The target is the cell wall hydrolase of Sphingomonas lacunae.

Target sequence: MTPPSIPFPPASSETQLVIRHDSLAALVAATPHREPEDNDLRCLATGVYFESRGEPLDGQLAVANVILNRASSGRFASSACAVLTQPGQFSFVRRGVIPSPSTSAAWRAAVAVARIAREEQWHSPAPGALFFHARHVSPGWARPVVARLGNHIFYR

Starting nanobody, numbered sequentially along the chain: QVQLVETGGGLVQAGGSLRLSCATSGFDLSIWPMGWYRQAPGKERELVASIADDGGTKYADSVKGRFTISRDNAKNTISLEMNSLKPDDTAVYYCNILSMSGGPNDNWGQGTQVTVSS

Predicted starting complex, target first:
């Protein structure tokens, strides 16, 4: 009877170093995707999922940072969950109800992105942004553009 | 519940003026950009003026210099002063929040009819 082989630790130490230093994609891959531990993280990840699933990771991180920037600004509600439920702001929230995302690769990415944003593990791709919209929408905001990421434009 | 109530429309001759009013409730007006939209028969709704929470404004080229948007946060009111009206301004006018996730949200009021005769 042979004991099960434990693989030599791969250059995963090297991969983990790459993840933490070299790209957002590597950092997301190294960040836990398990279900959020607390409700605030869950709400943040839910906002990223519904507003930016299918967007590039820097666009998803920018959405997470908009939610966090609002929550900390003193001008909006004071938590991710409360920011999401402010009337008229997030179309996926109906009558104050935040839906539960399906388990999926997109959901797991959103969770990892939310963790990265909350722990400030990557620079903001849209520093100080408080607003965003899809490129095909013309909201007419008289606000400074901060970034254009994927299909979204971010504003201070 | 977000509520938006538009008033002030009517029939006016070309070159005339109207002032539209939008009473808002169910959200904190002071933190959100707002817009006036119009929809002529058979056309899509279009944004004609917007005002940011800090007072910055933008106008569609077709109304620039003739229309003025304003806000009064204490009264929960957005206004549109329309001068030098043209028959092409004939439409139902609506106000709405300029929502974060891709345009106006789905809480439209009844609108107010503006009819400009030649």
């Amino acid at each position: 009877m042979t004991p099960p082989s434990i693989p030599f630790p791969p250059a995963s130490s090297e991969t983990q170093l790459v993840i933490r230093h070299d790209s957002l994609a590597a950092l997301v891959a190294a960040t836990p995707h398990r279900e959020p531990e607390d409700n605030d993280l869950r709400c943040l990840a839910t906002g990223v999922y519904f507003e930016s699933r299918g967007e590039p990771l820097d666009g998803q991180l920018a959405v997470a940072n908009v939610i966090l920037n609002r929550a900390s600004s003193g001008r909006f509600a004071s938590s991710a969950c409360a920011v999401l439920t402010q009337p008229g702001q997030f179309s996926f929230v109906r009558r104050g109800v935040i839906p539960s995302p399906s388990t999926s690769a997109a959901w797991r990415a959103a969770v990892a992105v939310a963790r990265i944003a909350r722990e400030e593990q990557w620079h903001s791709p849209a520093p100080g942004a408080l607003f965003f919209h899809a490129r095909h929408v013309s909201p007419g905001w008289a606000r400074p553009v901060v970034a254009r990421l994927g299909n979204h434009i971010f504003y201070r | 519940q977000v509520q938006l109530v538009e008033t002030g429309g009517g029939l006016v001759q070309a070159g005339g003026s109207l002032r539209l009013s939008c009473a808002t409730s169910g959200f904190d007006l002071s933190i959100w950009p707002m817009g006036w939209y119009r929809q002529a028969p058979g056309k899509e709704r279009e944004l004609v003026a917007s005002i940011a929470d800090d007072g910055g404004t933008k106008y569609a080229d077709s109304v620039k210099g003739r229309f003025t948007i304003s806000r009064d946060n204490a009264k929960n009111t957005i206004s549109l002063e329309m001068n030098s009206l043209k028959p092409d301004d004939t439409a139902v006018y609506y106000c709405n929040i300029l929502s974060m996730s891709g345009g106006p949200n789905d809480n439209w009021g009844q609108g107010t009819q503006v009819t400009v005769s030649s």

All structures and binding changes here are computed predictions, not laboratory measurements.

## Variant 1: L98N

Binding to the target after L98N is predicted to be reduced. The binder's Leu98, in the CDR3 loop, rests against the target's Trp141, while the asparagine variant cannot be placed reliably on the target. A polar amide is probably a poorer partner for that aromatic ring. The starting design remains the incumbent, the best so far.

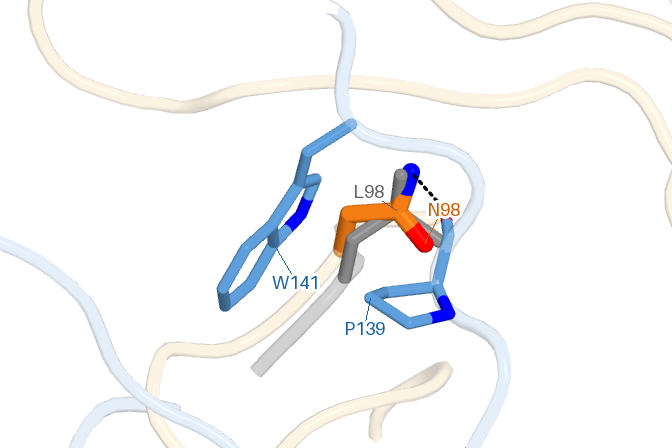
L98N near target Pro139 and Trp141, with the old side chain gray, the new one orange and target residues blue. In every panel, a dashed line is a polar contact in that particular model; a bond that most other predictions lack is treated as absent in the text.

## Variant 2: F27Y

Against the incumbent, F27Y is computed to be worse. Phe27, in the binder's CDR1, lies against the target's Pro87, a common pairing of aromatic ring and proline. Tyrosine adds only a hydroxyl, but no dependable complex emerges to show why that hurts.

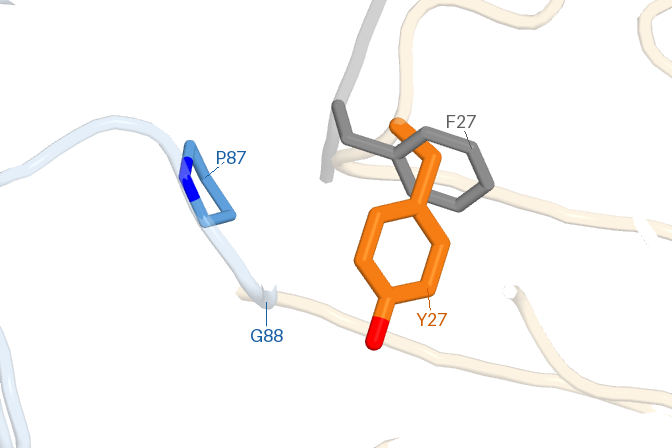
F27Y beside target Pro87 and Gly88.

## Variant 3: W32F

Predicted binding of the target improves after W32F. In CDR1, Trp32 touches the target's Arg70, Phe76, Gln86 and Gln89, whereas phenylalanine sits against Pro87 and Gln89.

In CDR2, Asp53 gains a hydrogen bond to the target's Trp141, and Asp54 gains one to its Ala142 backbone. The binder's Ser50 and Asn105 lose theirs to the target backbone. The smaller ring may let the loops settle more comfortably, and W32F is carried forward.

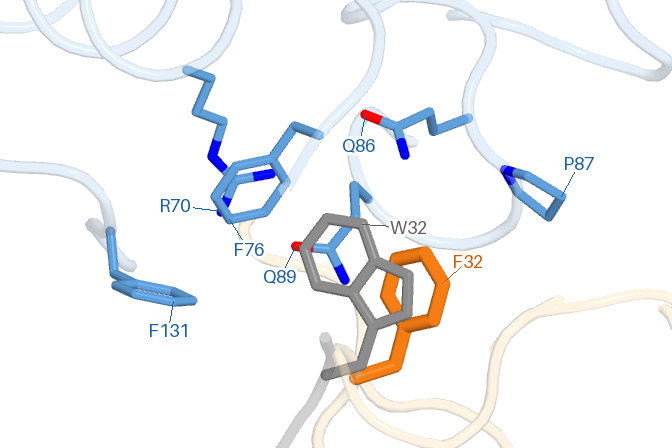
W32F among target Arg70, Phe76, Gln86, Pro87 and Gln89.

## Variant 4: A52I

With A52I in place, the nanobody is expected to bind less well. Its CDR2 residue Ala52 nestles against the target's Gly140 and Trp141, and isoleucine leaves the binding geometry uncertain. The branched side chain may be hard to accommodate with the rest of this binder unchanged.

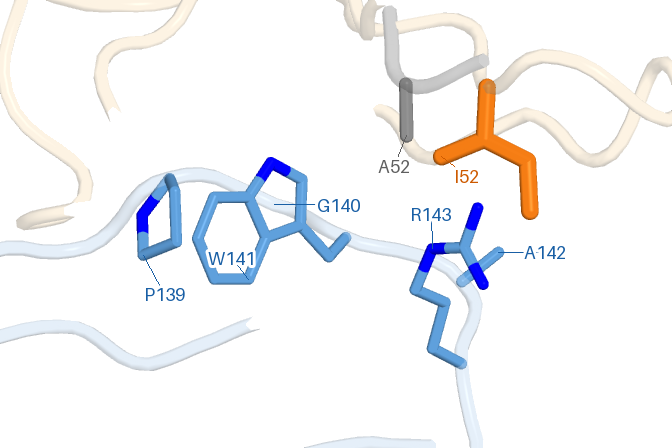
A52I beside the target stretch from Pro139 to Arg143.

## Variant 5: G56F

Modelled binding after G56F is greatly reduced. Gly56 in CDR2 only grazes the target's Gly140 and Ala142, and the variant finds no convincing fit. Light contact need not mean spare room: the ring may clash, or the loop may need glycine's backbone freedom.

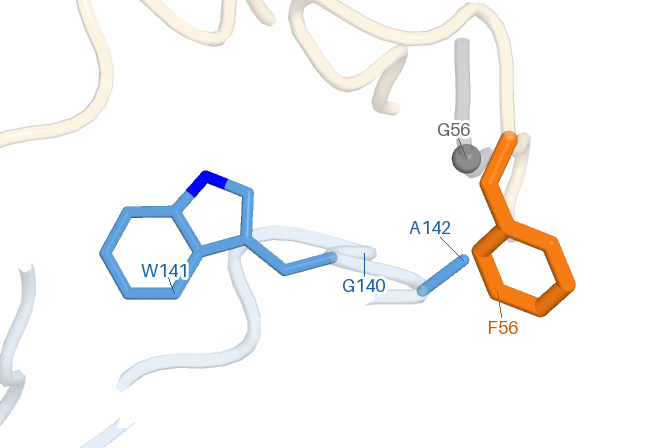
G56F near target Gly140, Trp141 and Ala142.

## Variant 6: S99D

Compared with the incumbent, S99D is predicted to be far worse. Ser99 in CDR3 lightly brushes the target's Gly88, Gln89, Ser91 and Val137. The variant gives no trustworthy structure, but none of those neighbours offers a positive charge to offset the likely cost of burying aspartate.

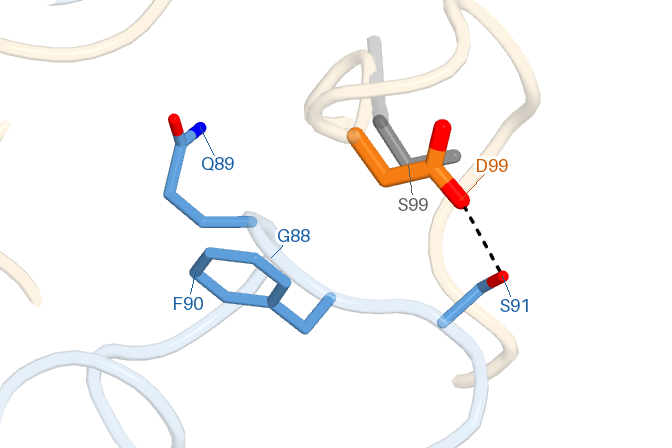
S99D beside target Gly88, Gln89, Phe90 and Ser91.

## Variant 7: T57V, I97L and S101V

After T57V, I97L and S101V together, computed binding deteriorates. In the incumbent, Thr57 in CDR2 shares a backbone hydrogen bond with the target's Gly140. In CDR3, Ile97 touches the target's Gly88, and Ser101 hydrogen-bonds to its Ser91.

Valine lacks the hydroxyl for that last bond. However, the variant's placement is unresolved, and no single mutation can be blamed. All three are dropped.

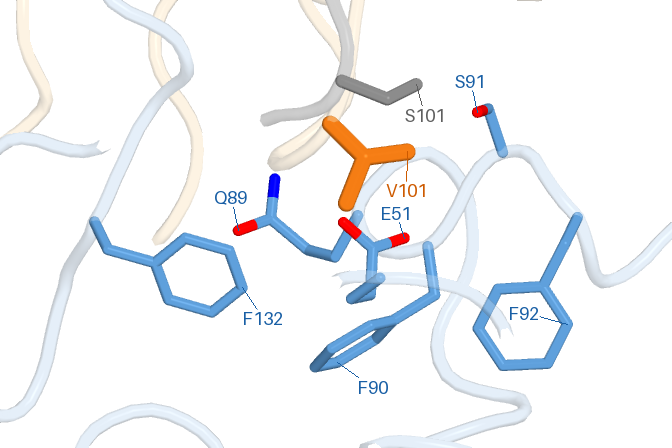
S101V near target Ser91 and Phe132, with the variant laid onto the earlier design's pose.

## Variant 8: A52I, K58N and M100A

With A52I, K58N and M100A in place, the nanobody is predicted to bind far better, and it shifts on the target. In CDR2, Ile52 reaches the target's Trp141, Ala142 and Arg143, where alanine met Gly140 and Trp141. Asn58 keeps lysine's contact with the target's Gly140.

In CDR3, Met100 leaned on the target's Phe90 and Phe132 and paired backbones with its Gln89 and Ala134. Alanine still touches Phe90, but pairs with Gln89 and Phe132. The binder's Phe32 gains contact with target Phe76 and Gln86, its Pro33 trades target Pro139 for Phe131, and its Ser50 and Asp53 lose hydrogen bonds.

A52I was unfavorable alone, so its companions evidently matter. Perhaps trimming methionine permits a seating that suits isoleucine, though the contributions cannot be separated. All three enter the incumbent.

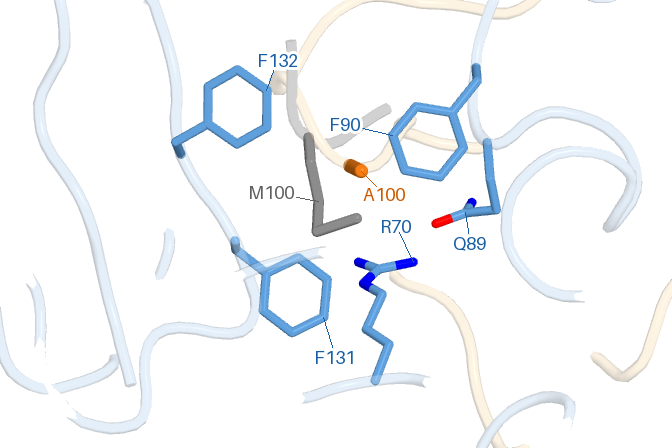
M100A near target Gln89, Phe90 and Phe132, with the old binder laid onto the new pose.

## Variant 9: I31Y

Binding after I31Y is predicted to fall sharply. Ile31 in CDR1 makes a hydrophobic contact with the target's Phe76, while the tyrosine variant has no well-defined position. Its longer, rigid side chain may not fit there.

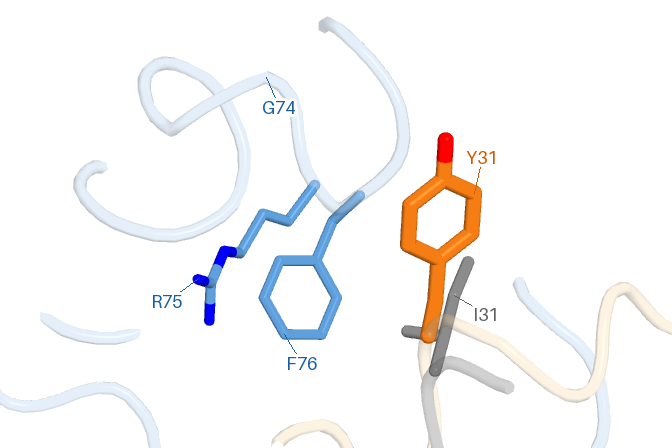
I31Y beside target Gly74, Arg75 and Phe76.

## Variant 10: S101P

Relative to the incumbent, S101P is computed to be much worse. Since the shift, the binder's Ser101 lies against the target's Phe132, and with proline no credible complex appears. Proline removes a backbone NH and restricts rotation, which could disturb the backbone pairing of neighbouring Ala100.

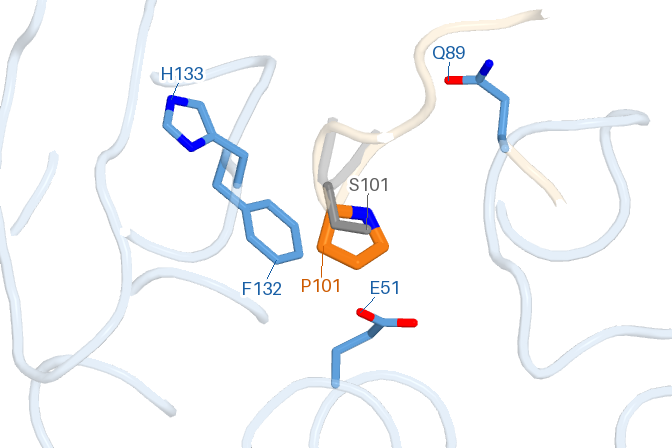
S101P near target Glu51, Gln89, Phe132 and His133.

## Variant 11: F27Y

Predicted binding deteriorates severely when F27Y is made in the current incumbent. The binder's Phe27 now only skims the target's Pro87, whereas tyrosine presses against it and hydrogen-bonds to its backbone. The binder's Ser50 also gains a bond to target Gly140, but its Ile31 loses target Phe76. New hydrogen bonds may not repay lost hydrophobic packing and the cost of shedding water.

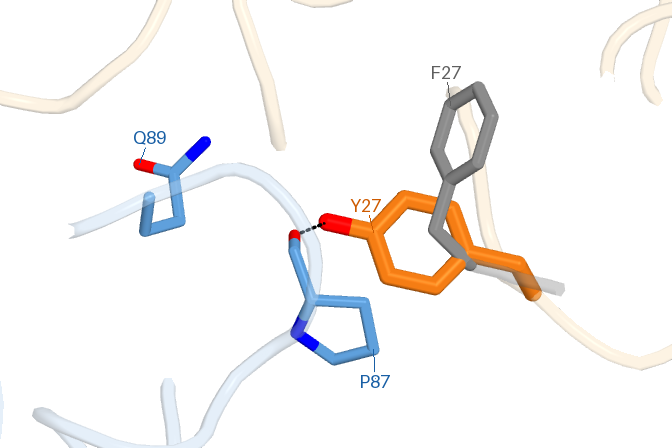
F27Y beside target Pro87 and Gln89.

## Variant 12: S101L

With S101L in place, the nanobody is expected to bind far more weakly. Leucine might seem a natural partner for the target's Phe132, which serine touches, yet the variant cannot be positioned with any certainty. The site may be too tight or too polar for it.

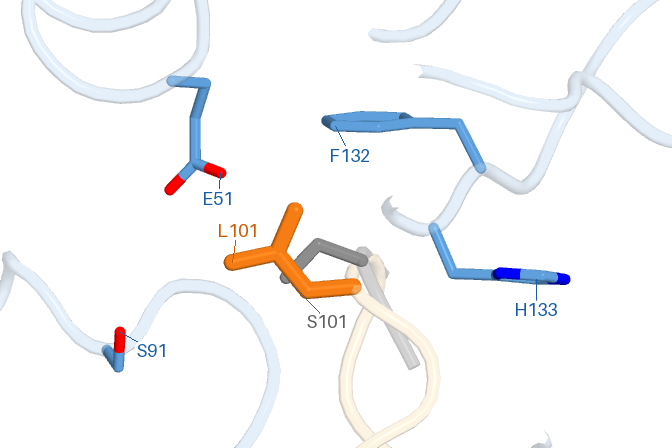
S101L near target Glu51, Ser91, Phe132 and His133.

## Variant 13: G26E, I31L and S101N

After G26E, I31L and S101N, modelled binding is greatly reduced. In the incumbent, Gly26 in CDR1 grazes the target's Pro87, while Ile31 and Ser101 meet its Phe76 and Phe132, respectively. The new contacts are unknown. The result fits a preference for serine at binder position 101, but either CDR1 mutation could also be responsible.

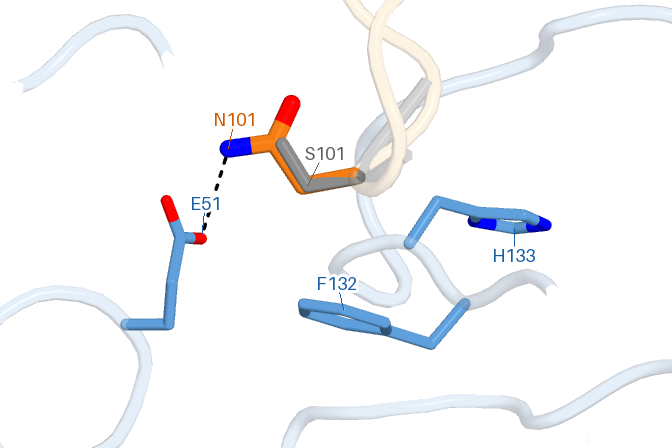
S101N near target Glu51, Phe132 and His133.

## Variant 14: D53S

Set against the incumbent, D53S is predicted to be far worse. Asp53 in CDR2 forms salt bridges with the target's Arg75 and Arg143, which the short, neutral serine scarcely reaches. Losing that charge pairing probably outweighs a hydrogen bond gained between binder Ser50 and target Gly140.

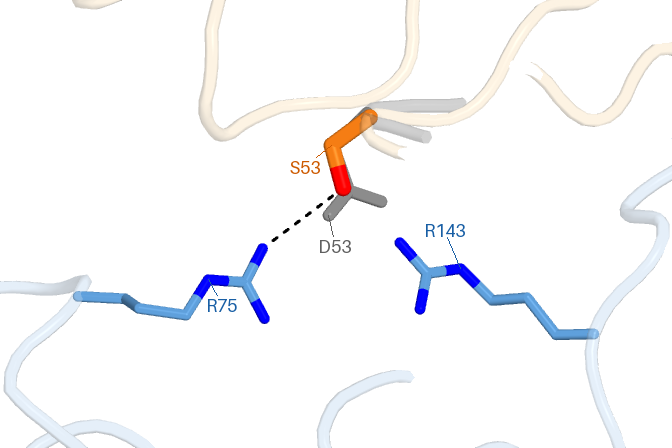
D53S with target Arg75 and Arg143.

## Variant 15: D53Q

Computed binding deteriorates steeply after D53Q. Glutamine hydrogen-bonds to the target's Arg143, and binder Ser50 again bonds to target Gly140, but the salt bridges are gone. Neither a shorter nor a longer neutral residue replaces aspartate, suggesting that the charge itself matters.

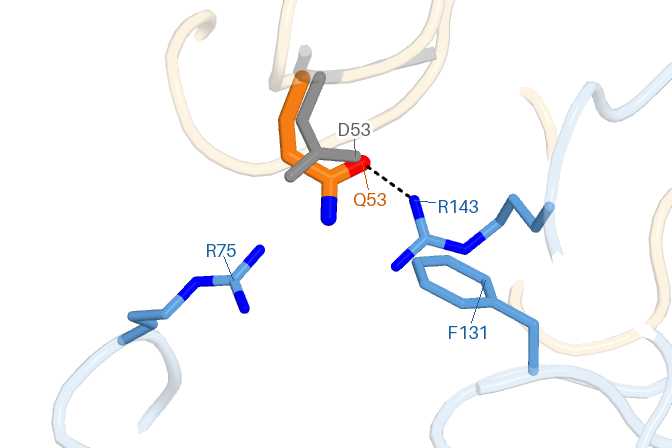
D53Q with target Arg75, Phe131 and Arg143.

## Variant 16: S99G

With S99G in place, the nanobody is predicted to bind much less well. Its Ser99 now rests on the target's Gln89, which glycine hardly touches. The binder's Gly102 gains a backbone bond with target Phe132, but its Leu98 loses one to target Gln89 and its Ile31 leaves target Phe76. Serine may steady CDR3 while staying small and uncharged.

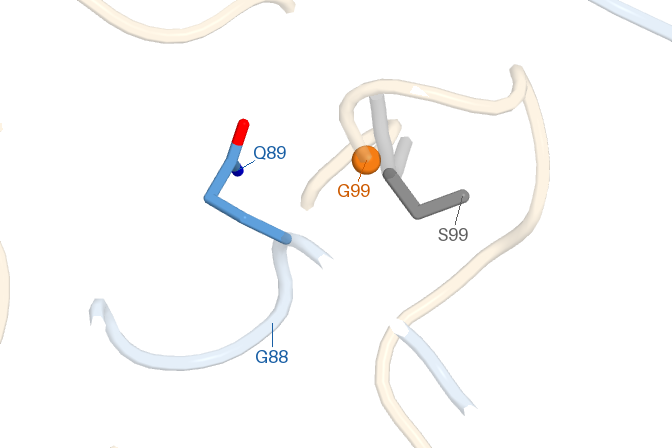
S99G beside target Gly88 and Gln89.

## Variant 17: N105G

Binding to the target after N105G is predicted to improve. This CDR3 position only brushes the target's Gly88 before and after, so local contacts do not explain the gain. Elsewhere, the binder's Ile31 backbone gains a hydrogen bond to target Arg75, and its Ile97 meets target Pro87. Glycine may let the loop relax, and the mutation is kept.

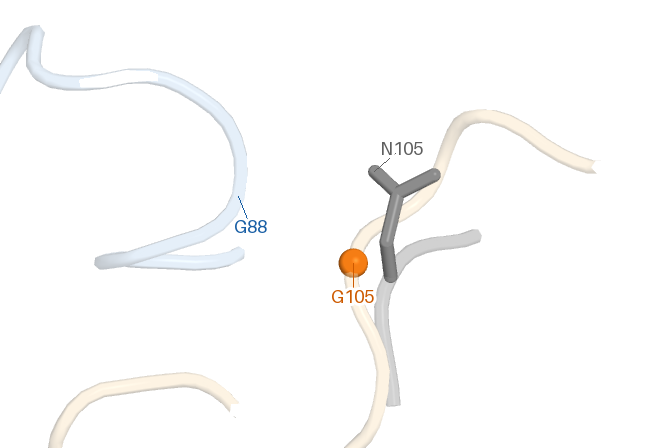
N105G near target Gly88.

## Variant 18: G105L

Against the new incumbent, G105L is computed to be far worse. The binder's Gly105 makes only glancing contact with the target's Gly88, and leucine yields no reliable arrangement. Glycine outperforms both asparagine and leucine, which suggests a need for flexibility or minimal bulk.

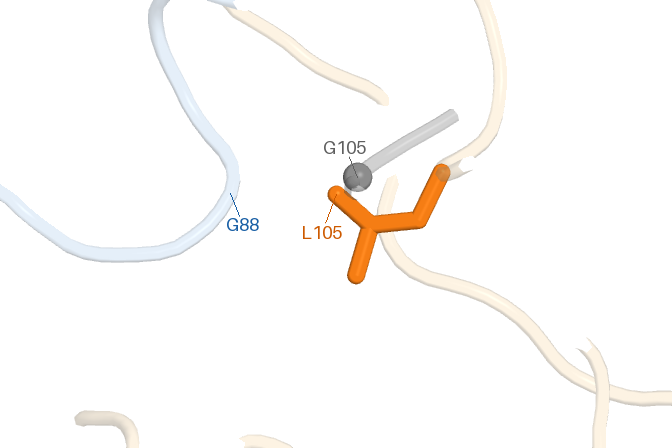
G105L near target Gly88.

## What this target wants

The best design carries W32F, A52I, K58N, M100A and N105G. It is predicted to bind far better than the start, with a confidently modelled interface.

Final sequence: QVQLVETGGGLVQAGGSLRLSCATSGFDLSIFPMGWYRQAPGKERELVASIIDDGGTNYADSVKGRFTISRDNAKNTISLEMNSLKPDDTAVYYCNILSASGGPGDNWGQGTQVTVSS

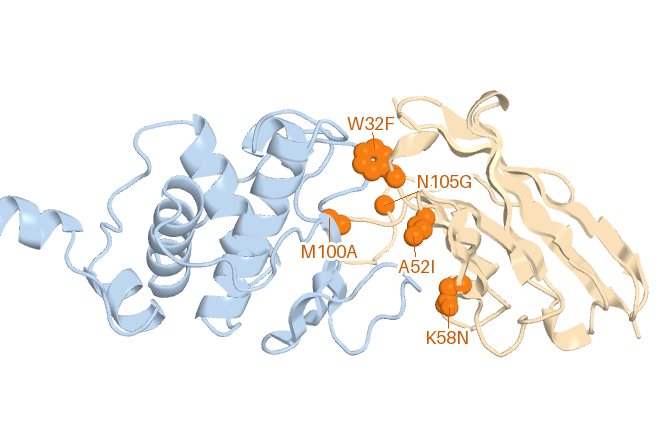
The final complex, with the target pale blue, the binder pale orange and side chains that differ from the start as orange spheres.

The predictions favor a negative charge at binder position 53, facing the target's Arg75 and Arg143. In CDR1 they favor hydrophobic side chains: Phe27 against target Pro87, and Ile31 and Phe32 against target Phe76. The binder's Pro33 and Ile52 cover target Trp141, although Ile52 is favored only in company with Asn58 and Ala100.

In CDR3, the preference is for Leu98 followed by compact Ser99, Ala100 and Ser101, a stretch whose backbone hydrogen-bonds to the target's Gln89 and Phe132, and for glycine at 105. The binder's Asp106 also forms a salt bridge with target Arg94, though no variant tests it.

The predictions argue against neutralizing binder position 53, placing tyrosine at 27 or 31, adding bulk at 56, 101 or 105, or putting aspartate or glycine at 99. Overall, they favor close backbone fit and matched charge over larger side chains.